The target was a DUF3987 domain-containing protein from Aeromonas salmonicida.

Target sequence: MRTCLTLSPEAAAKWHTEYNRIELMCGQTGSLREYRDYASKQLEHVARIAGVLEAFVTGNVVISEHTMHAAIQLASYYLDSFIHLMADDTLPEEMEDELELEKWLHKNHCRFNFKSIPKNYIRQHGPNRLRNSQRLTRTLERLQMKGKVQVYKTGKTWHVHISHNNGIVPGI

Starting binder sequence: MTPEELFYESAKNLKKYSSTEDEFQDAVAIISAFILFIKMGNKEGFEALKEKVKTEFSGELLEVIESFAERLEELQ

Structure prediction before any mutation:
Amino acid sequence: MRTCLTLSPEAAAKWHTEYNRIELMCGQTGSLREYRDYASKQLEHVARIAGVLEAFVTGNVVISEHTMHAAIQLASYYLDSFIHLMADDTLPEEMEDELELEKWLHKNHCRFNFKSIPKNYIRQHGPNRLRNSQRLTRTLERLQMKGKVQVYKTGKTWHVHISHNNGIVPGI
Amino acid sequence: MTPEELFYESAKNLKKYSSTEDEFQDAVAIISAFILFIKMGNKEGFEALKEKVKTEFSGELLEVIESFAERLEELQ
Repeated sequence: MRTCLTLSPEAAAKWHTEYNRIELMCGQTGSLREYRDYASKQLEHVARIAGVLEAFVTGNVVISEHTMHAAIQLASYYLDSFIHLMADDTLPEEMEDELELEKWLHKNHCRFNFKSIPKNYIRQHGPNRLRNSQRLTRTLERLQMKGKVQVYKTGKTWHVHISHNNGIVPGI
Repeated sequence: MTPEELFYESAKNLKKYSSTEDEFQDAVAIISAFILFIKMGNKEGFEALKEKVKTEFSGELLEVIESFAERLEELQ
């Protein structure tokens, strides 16, 4: 299934913004620094998703801003899976930590009336692999960079909130 | 099983059974589109895509794609 895609000007702008974001993540201090060669493949993947969706929604091969937005949101949620598979690499420990933490957060947010969860509570009662302050902090930072959580200070304590939908229903 | 775990498992098999990088990327885009149709509540799009993949893919690759769509629906 190979198609020749065109982007509306607004979709192209969103695509270029996402390209720049991924390029920054691939920089020397970025979370994807070991995967610089795959940044263009992520953006090509985004365009493929948008093309499939647009063809079935509108029957067009001109990708709209709304379709591009949806594709970017989905691709961001599965970024690590896609890039590691393209690199023919095993799932990194950091991604396993992220998956475990995200799963735990979704299971446990009702205990806190669907509000924020204190970071110290997560360190004490969360996934065993994350009952280390440094490892938990790094994992939360990675989830925040992907738009999956927000970490903030309330008074003297740190809290974690599961991010709301960013235009597509996220966090299945 | 979470949808993220299902996606990764399926994508690994898509990589295994794809002959080219383009074929792999196309197949991954297809299972991604299934996820989007489910999230949008677009059942017509979901079913139309299920029919179209039968003409675009074959063999083990098609089996993985169809299994993904079925298992994704079961997670709902």

Every structure and every effect on binding described here was computed rather than measured.

Round 1 introduced p.Glu5Gln, p.Asp22Glu and p.Ser32Tyr into the starting binder, which served as the reference. The set was predicted to impair binding severely. Gln5 gave up a salt bridge to target Lys103, and Glu22 still paired with target Arg2 but no longer with Arg48. On helix 2, Ser32 had touched target Ile49, whereas Tyr32 also reached His45, Leu74, Ala75 and Tyr78. Lost charge pairs or crowding may have outweighed the wider contact.

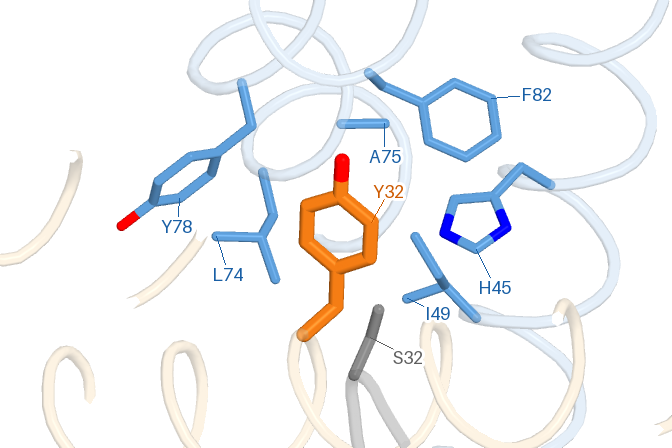
The p.Ser32Tyr site near target His45, Ile49, Leu74 and Tyr78, with the old side chain gray, the new one orange and target residues blue. Here and below, any dashes link polar atoms that lie close in one sampled model; a bond that most other predictions lack is treated as absent in the text.

Round 2 combined p.Ala11Glu, p.Asp26Asn and p.Ile30Phe and was predicted to be very harmful. No reliable bound structure emerged, so any explanation was tentative. Neutral Asn26 could not reproduce the salt bridge from Asp26 to target Arg48, and Phe30 added bulk where Ile30 had met target Val52. Ala11 had only grazed target Leu85.

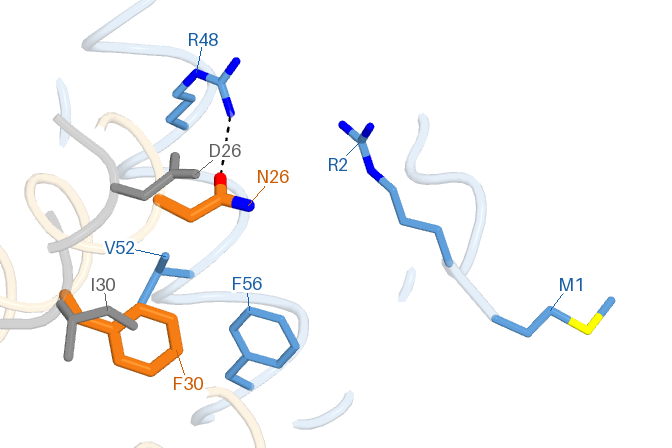
The p.Asp26Asn and p.Ile30Phe sites, with target Arg2, Arg48, Val52 and Phe56.

In round 3, p.Glu21Met and p.Ile35Val were predicted to weaken binding greatly. The binder again could not be placed with confidence. In the reference, Glu21 formed a salt bridge with target Lys41 and Ile35 rested on target Leu74 and Tyr78. Removing the charge or shortening the hydrophobic side chain could each have been costly.

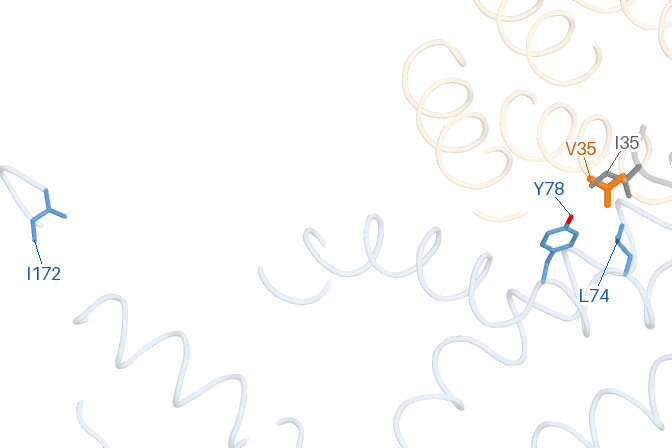
The p.Ile35Val site, with target Leu74, Tyr78 and Ile172.

Round 4 paired p.Leu36Pro with p.Lys39Met, which were predicted to impair binding heavily. The bound arrangement was uncertain. Leu36 had contacted target Leu53, Leu74 and Ile168, and Lys39 had touched Ile168. Proline lacks a backbone amide hydrogen and may have distorted helix 2.

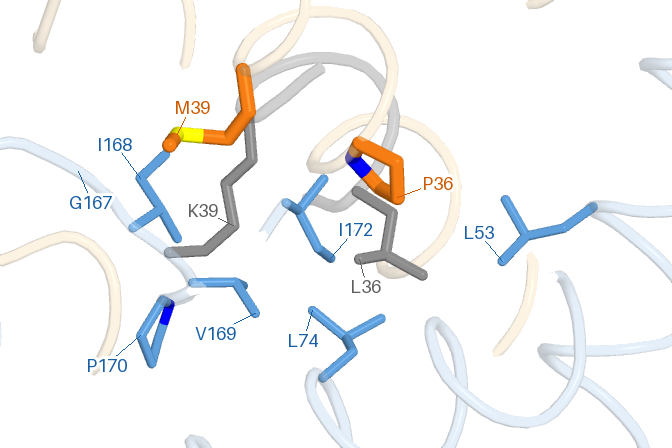
The p.Leu36Pro and p.Lys39Met sites, with target Leu53, Leu74 and Ile168.

Round 5 paired p.Gln25Met with p.Leu36Ala, which were predicted to improve binding greatly. Gln25 had hydrogen-bonded to target Arg48 and touched Phe82 and Met86, whereas Met25 lay against target Lys41, Glu44, His45 and Arg48. Flexible methionine may suit the nonpolar stretches of those side chains. Ala36 kept only target Leu53, and this small, helix-favoring residue perhaps let the helix settle better. Neither mutation could be credited alone, and the design became the reference.

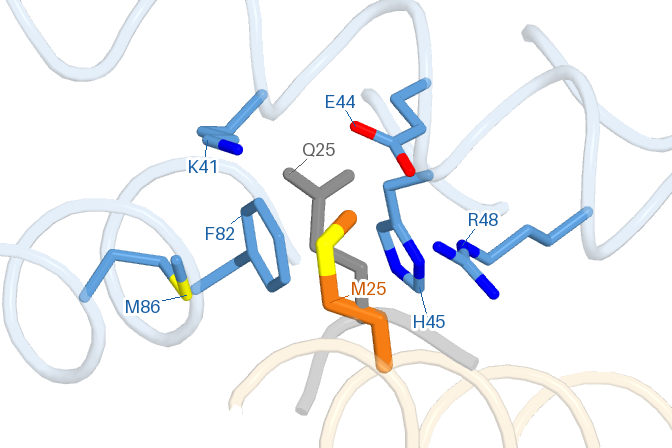
The p.Gln25Met site, with target Lys41, Glu44, His45 and Arg48.

In round 6, p.Phe7Ala and p.Lys15Arg on helix 1 were predicted to be very harmful. Phe7 had leaned on target Tyr78 and Ser81, but Ala7 made no lasting contact. Arg15 preserved the hydrogen bond from Lys15 to the backbone of target Leu85, leaving the missing aromatic ring as the likelier cause.

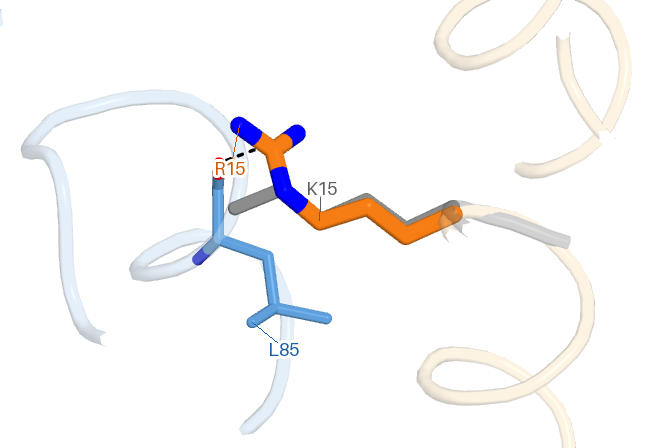
The p.Lys15Arg site beside target Leu85, with the old binder superimposed on the new pose.

The mutations of round 7, p.Glu5Gln and p.Tyr8Leu, were predicted to be harmless. Glu5 had only brushed target Leu99 and Lys103 in this reference, and Gln5 settled on Leu99. Leu8 kept the contacts of Tyr8 with target Ser81 and Leu91 but lost Leu85, suggesting that the ring was dispensable. With no clear gain, the reference stayed.

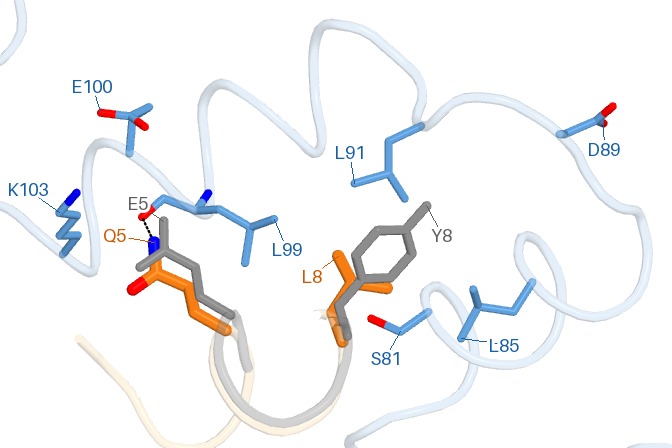
The p.Tyr8Leu and p.Glu5Gln sites, with target Ser81, Leu85, Leu91, Leu99 and Lys103.

Round 8 brought p.Pro3Val, p.Lys39Gln and p.Ala48Ile, together predicted to strengthen binding. Pro3 had skimmed target Tyr78, whereas Val3 met target Asn166 and Gly167 and hydrogen-bonded to Asn166 through its backbone, as proline's nitrogen could not. Gln39 kept target Ile168, added Val169 and Ile172, and hydrogen-bonded to the Val169 backbone. On helix 3, Ile48 met target Val57 where Ala48 had met Phe56. A closer hold on the target's C-terminal loop may have helped, and all three mutations entered the reference.

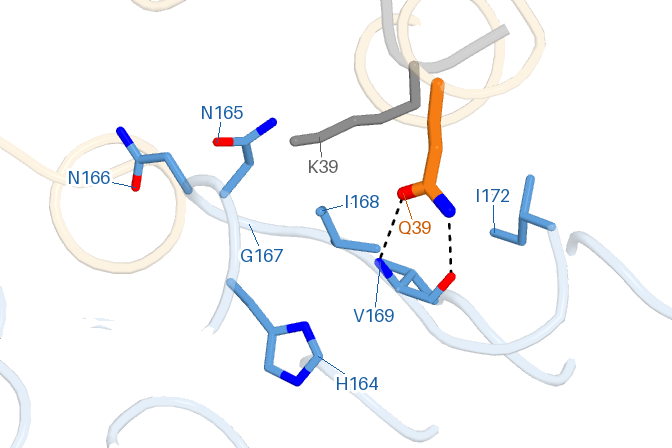
The p.Lys39Gln site, with target Ile168, Val169 and Ile172.

Round 9 tested p.Ile35Tyr and p.Phe37Leu, which were predicted to weaken binding. Tyr35 retained target Leu74 and Tyr78, added Tyr77, Gly167 and Val169, and hydrogen-bonded to the Gly167 backbone. Binder Val3, however, lost target Asn166, so the larger ring may have disturbed that loop. Leu37 touched target Leu53 and Val57 just as Phe37 had. The reference was kept.

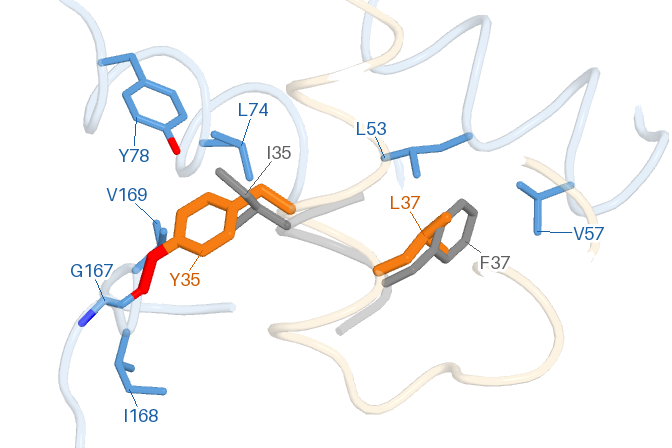
The p.Ile35Tyr and p.Phe37Leu sites, with target Leu53, Val57, Leu74, Tyr78 and Gly167.

In round 10, p.Tyr8Gln and p.Lys52Tyr were predicted to leave binding about the same. Gln8 exchanged packing against target Ser81, Leu85 and Leu91 for a hydrogen bond to Ser81. Tyr52 stayed against target Phe56 but lacked the hydrogen bond Lys52 had made to its backbone. Both positions appeared tolerant, and neither mutation was kept.

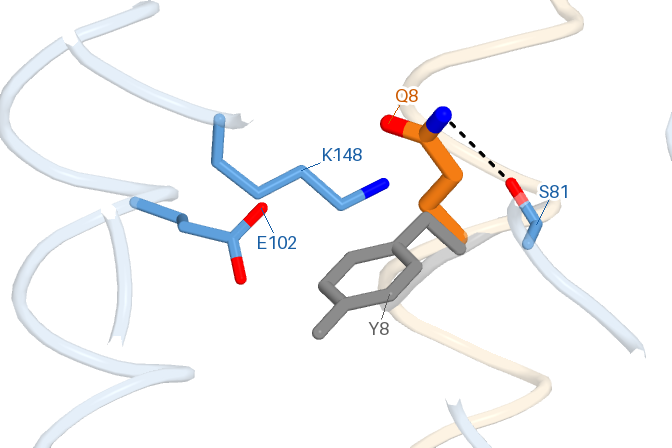
The p.Tyr8Gln site with target Ser81, the old binder superimposed on the new pose.

Round 11, with p.Lys12Arg and p.Leu75Ile, was predicted to be neutral for binding. Arg12 lay against target Leu85 as Lys12 had, consistent with their similar aliphatic stems. On helix 4, Leu75 had no stable contact and Ile75 only brushed target Asn166. The reference stood.

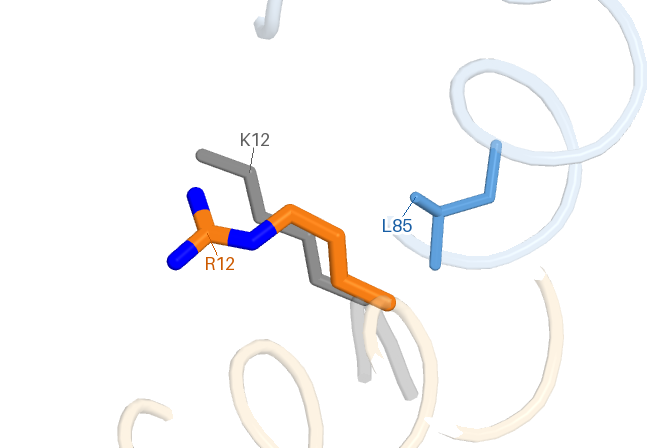
The p.Lys12Arg site beside target Leu85.

For round 12, p.Thr2Asp and p.Glu4Asp were predicted to be harmless, though not helpful. Thr2 had touched target Glu102 and His106. Asp2 gained a salt bridge to target Lys148 but put a like charge beside Glu102, effects that may have cancelled. Asp4 preserved the bonds from Glu4 to target Tyr77 and Lys148 and added a hydrogen bond to Tyr78. Neither was carried forward.

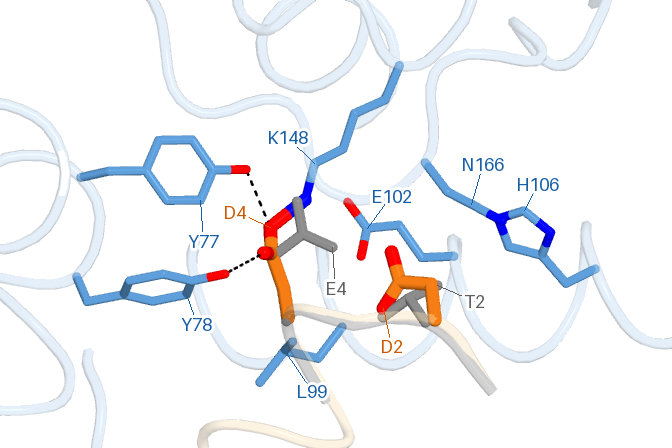
The p.Glu4Asp and p.Thr2Asp sites, with target Tyr77, Tyr78, Glu102 and Lys148.

Round 13 combined p.Tyr8Phe, p.Glu21Met and p.Leu49Gln and was predicted to impair binding severely. Phe8 only grazed target Ser81 and Leu85. Met21 kept target Met86 but lost the salt bridge to Lys41, and polar Gln49 kept target Val52 but lost Phe56 and Val57. Since position 8 had tolerated larger changes, the lost charge pair and hydrophobic packing were the likelier causes.

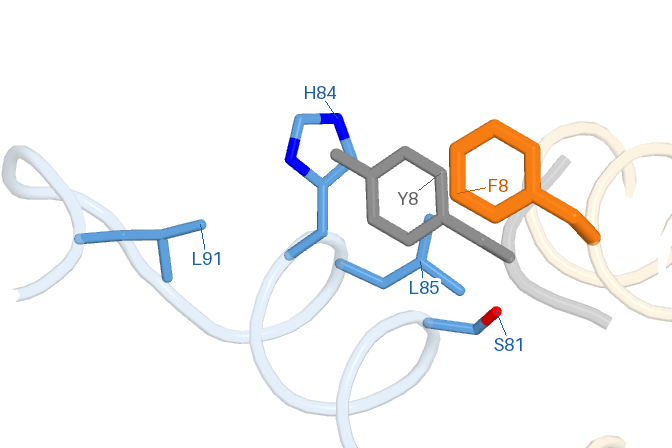
The p.Tyr8Phe site, with target Ser81, Leu85 and Leu91.

In round 14, p.Glu5Lys, p.Lys15Glu and p.Lys52Arg were predicted to be harmful. Glu5 had paired with target Lys103 in this reference, while Lys5 made no lasting contact. Glu15 lost hydrogen bonds to the backbone of target Leu85 and Met86 and replaced a salt bridge to Asp88 with a like-charge approach. Arg52 preserved the contacts with target Phe56, which pointed to the charge reversals.

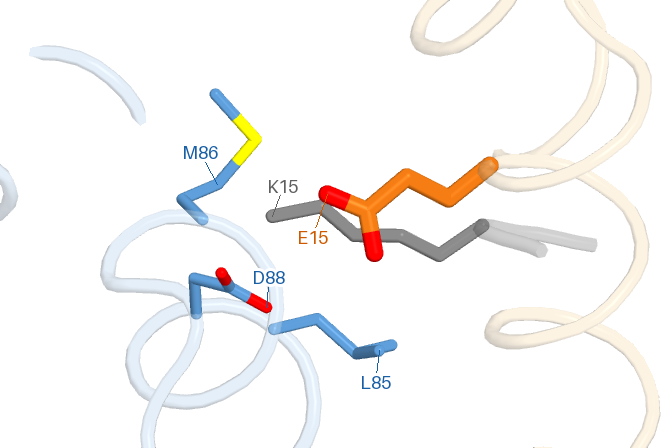
The p.Lys15Glu site, with target Leu85, Met86 and Asp88.

Round 15 tried p.Asp22Tyr with p.Lys52Phe, and the pair was predicted to weaken binding sharply. The binder shifted on the target. Asp22 had formed a salt bridge and a backbone hydrogen bond with target Arg48, which Tyr22 merely brushed. Phe52 still touched target Phe56, without the hydrogen bond. An aromatic residue had been tolerated there in round 10, so losing Asp22 probably mattered more.

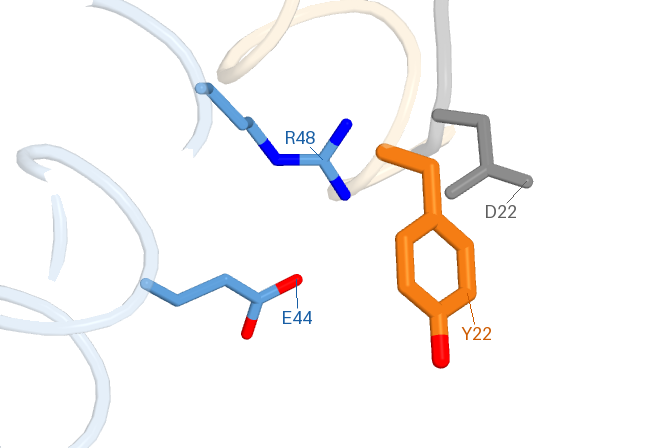
The p.Asp22Tyr site, with target Glu44 and Arg48.

In round 16, p.Ala11Tyr and p.Met25Tyr were predicted to impair binding. Tyr11 reached target Met86, where Ala11 had only skimmed Leu85. In this reference Met25 spanned target Lys41, Glu44, His45, Arg48, Phe82 and Met86, but Tyr25 kept just His45 and Arg48. A rigid ring may have followed this surface less well than methionine, and the reference was retained.

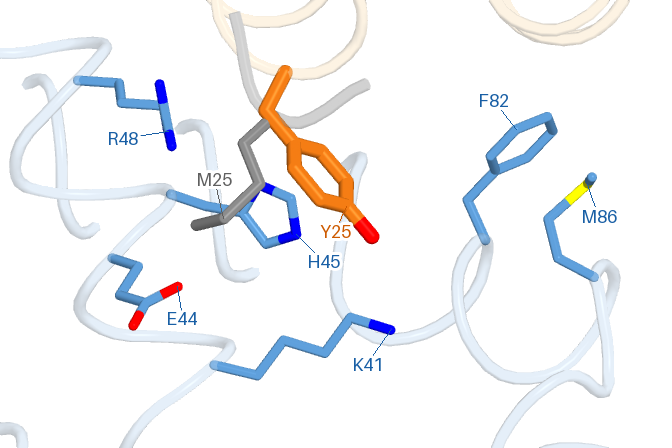
The p.Met25Tyr site, with target Lys41, Glu44, His45, Arg48, Phe82 and Met86.

Round 17 paired p.Phe37Leu with p.Leu75Lys and was predicted to have little effect on binding. Leu37 again preserved the contacts with target Leu53 and Val57, and position 75 stayed clear of the target. This made Tyr35 the more probable liability in round 9. Neither mutation was kept.

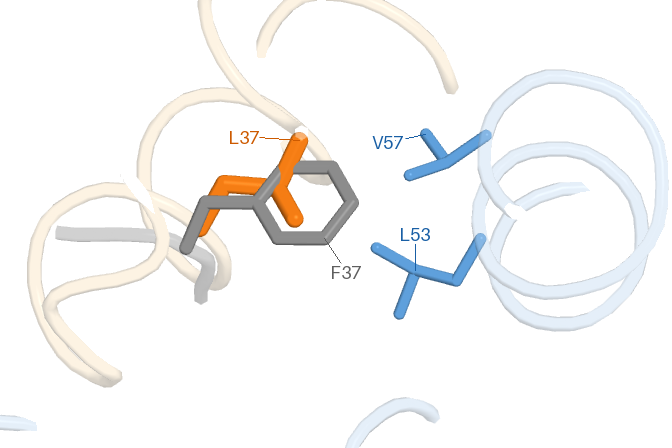
The p.Phe37Leu site, with target Leu53 and Val57.

The best design was the one from round 8, carrying p.Pro3Val, p.Gln25Met, p.Leu36Ala, p.Lys39Gln and p.Ala48Ile. It was predicted to bind far better than the starting binder, with a confidently modelled interface.

Final binder sequence: MTVEELFYESAKNLKKYSSTEDEFMDAVAIISAFIAFIQMGNKEGFEILKEKVKTEFSGELLEVIESFAERLEELQ

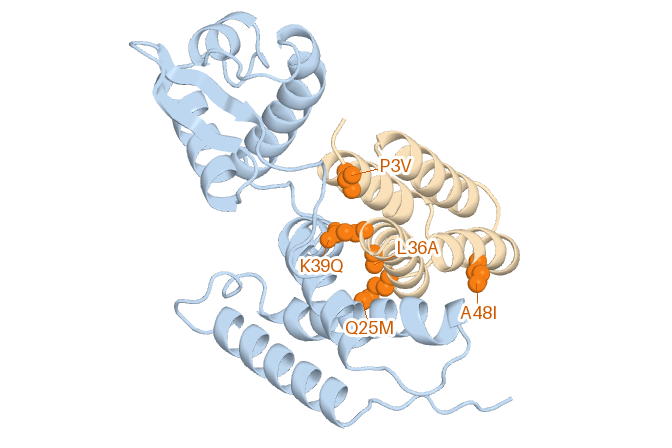
The final complex, with the target pale blue, the binder pale orange and side chains that differ from the start as orange spheres.

Although every mutation was tested alongside others, the predictions favored an interface carried by binder helix 2. It did best with acidic Glu21 facing target Lys41, Asp22 and Asp26 facing target Arg48, and flexible Met25 among them. Further along, the predictions favored Ile35 against target Leu74 and Tyr78, small Ala36, hydrophobic Phe or Leu at 37, and Gln39 bonding to the target's C-terminal loop. On the flanking helices they favored Val3 by that loop, aromatic Phe7 on target Tyr78, positive Lys15 near target Asp88, and hydrophobic Ile48 and Leu49 by target Val57. Binder positions 2, 4, 8, 12, 52 and 75 tolerated some substitutions. The predictions argued against removing or reversing paired charges, putting proline in helix 2, stripping hydrophobic contacts at 7 or 49, and placing bulky rings at 22, 25, 30, 32 or 35, even where a ring added contacts.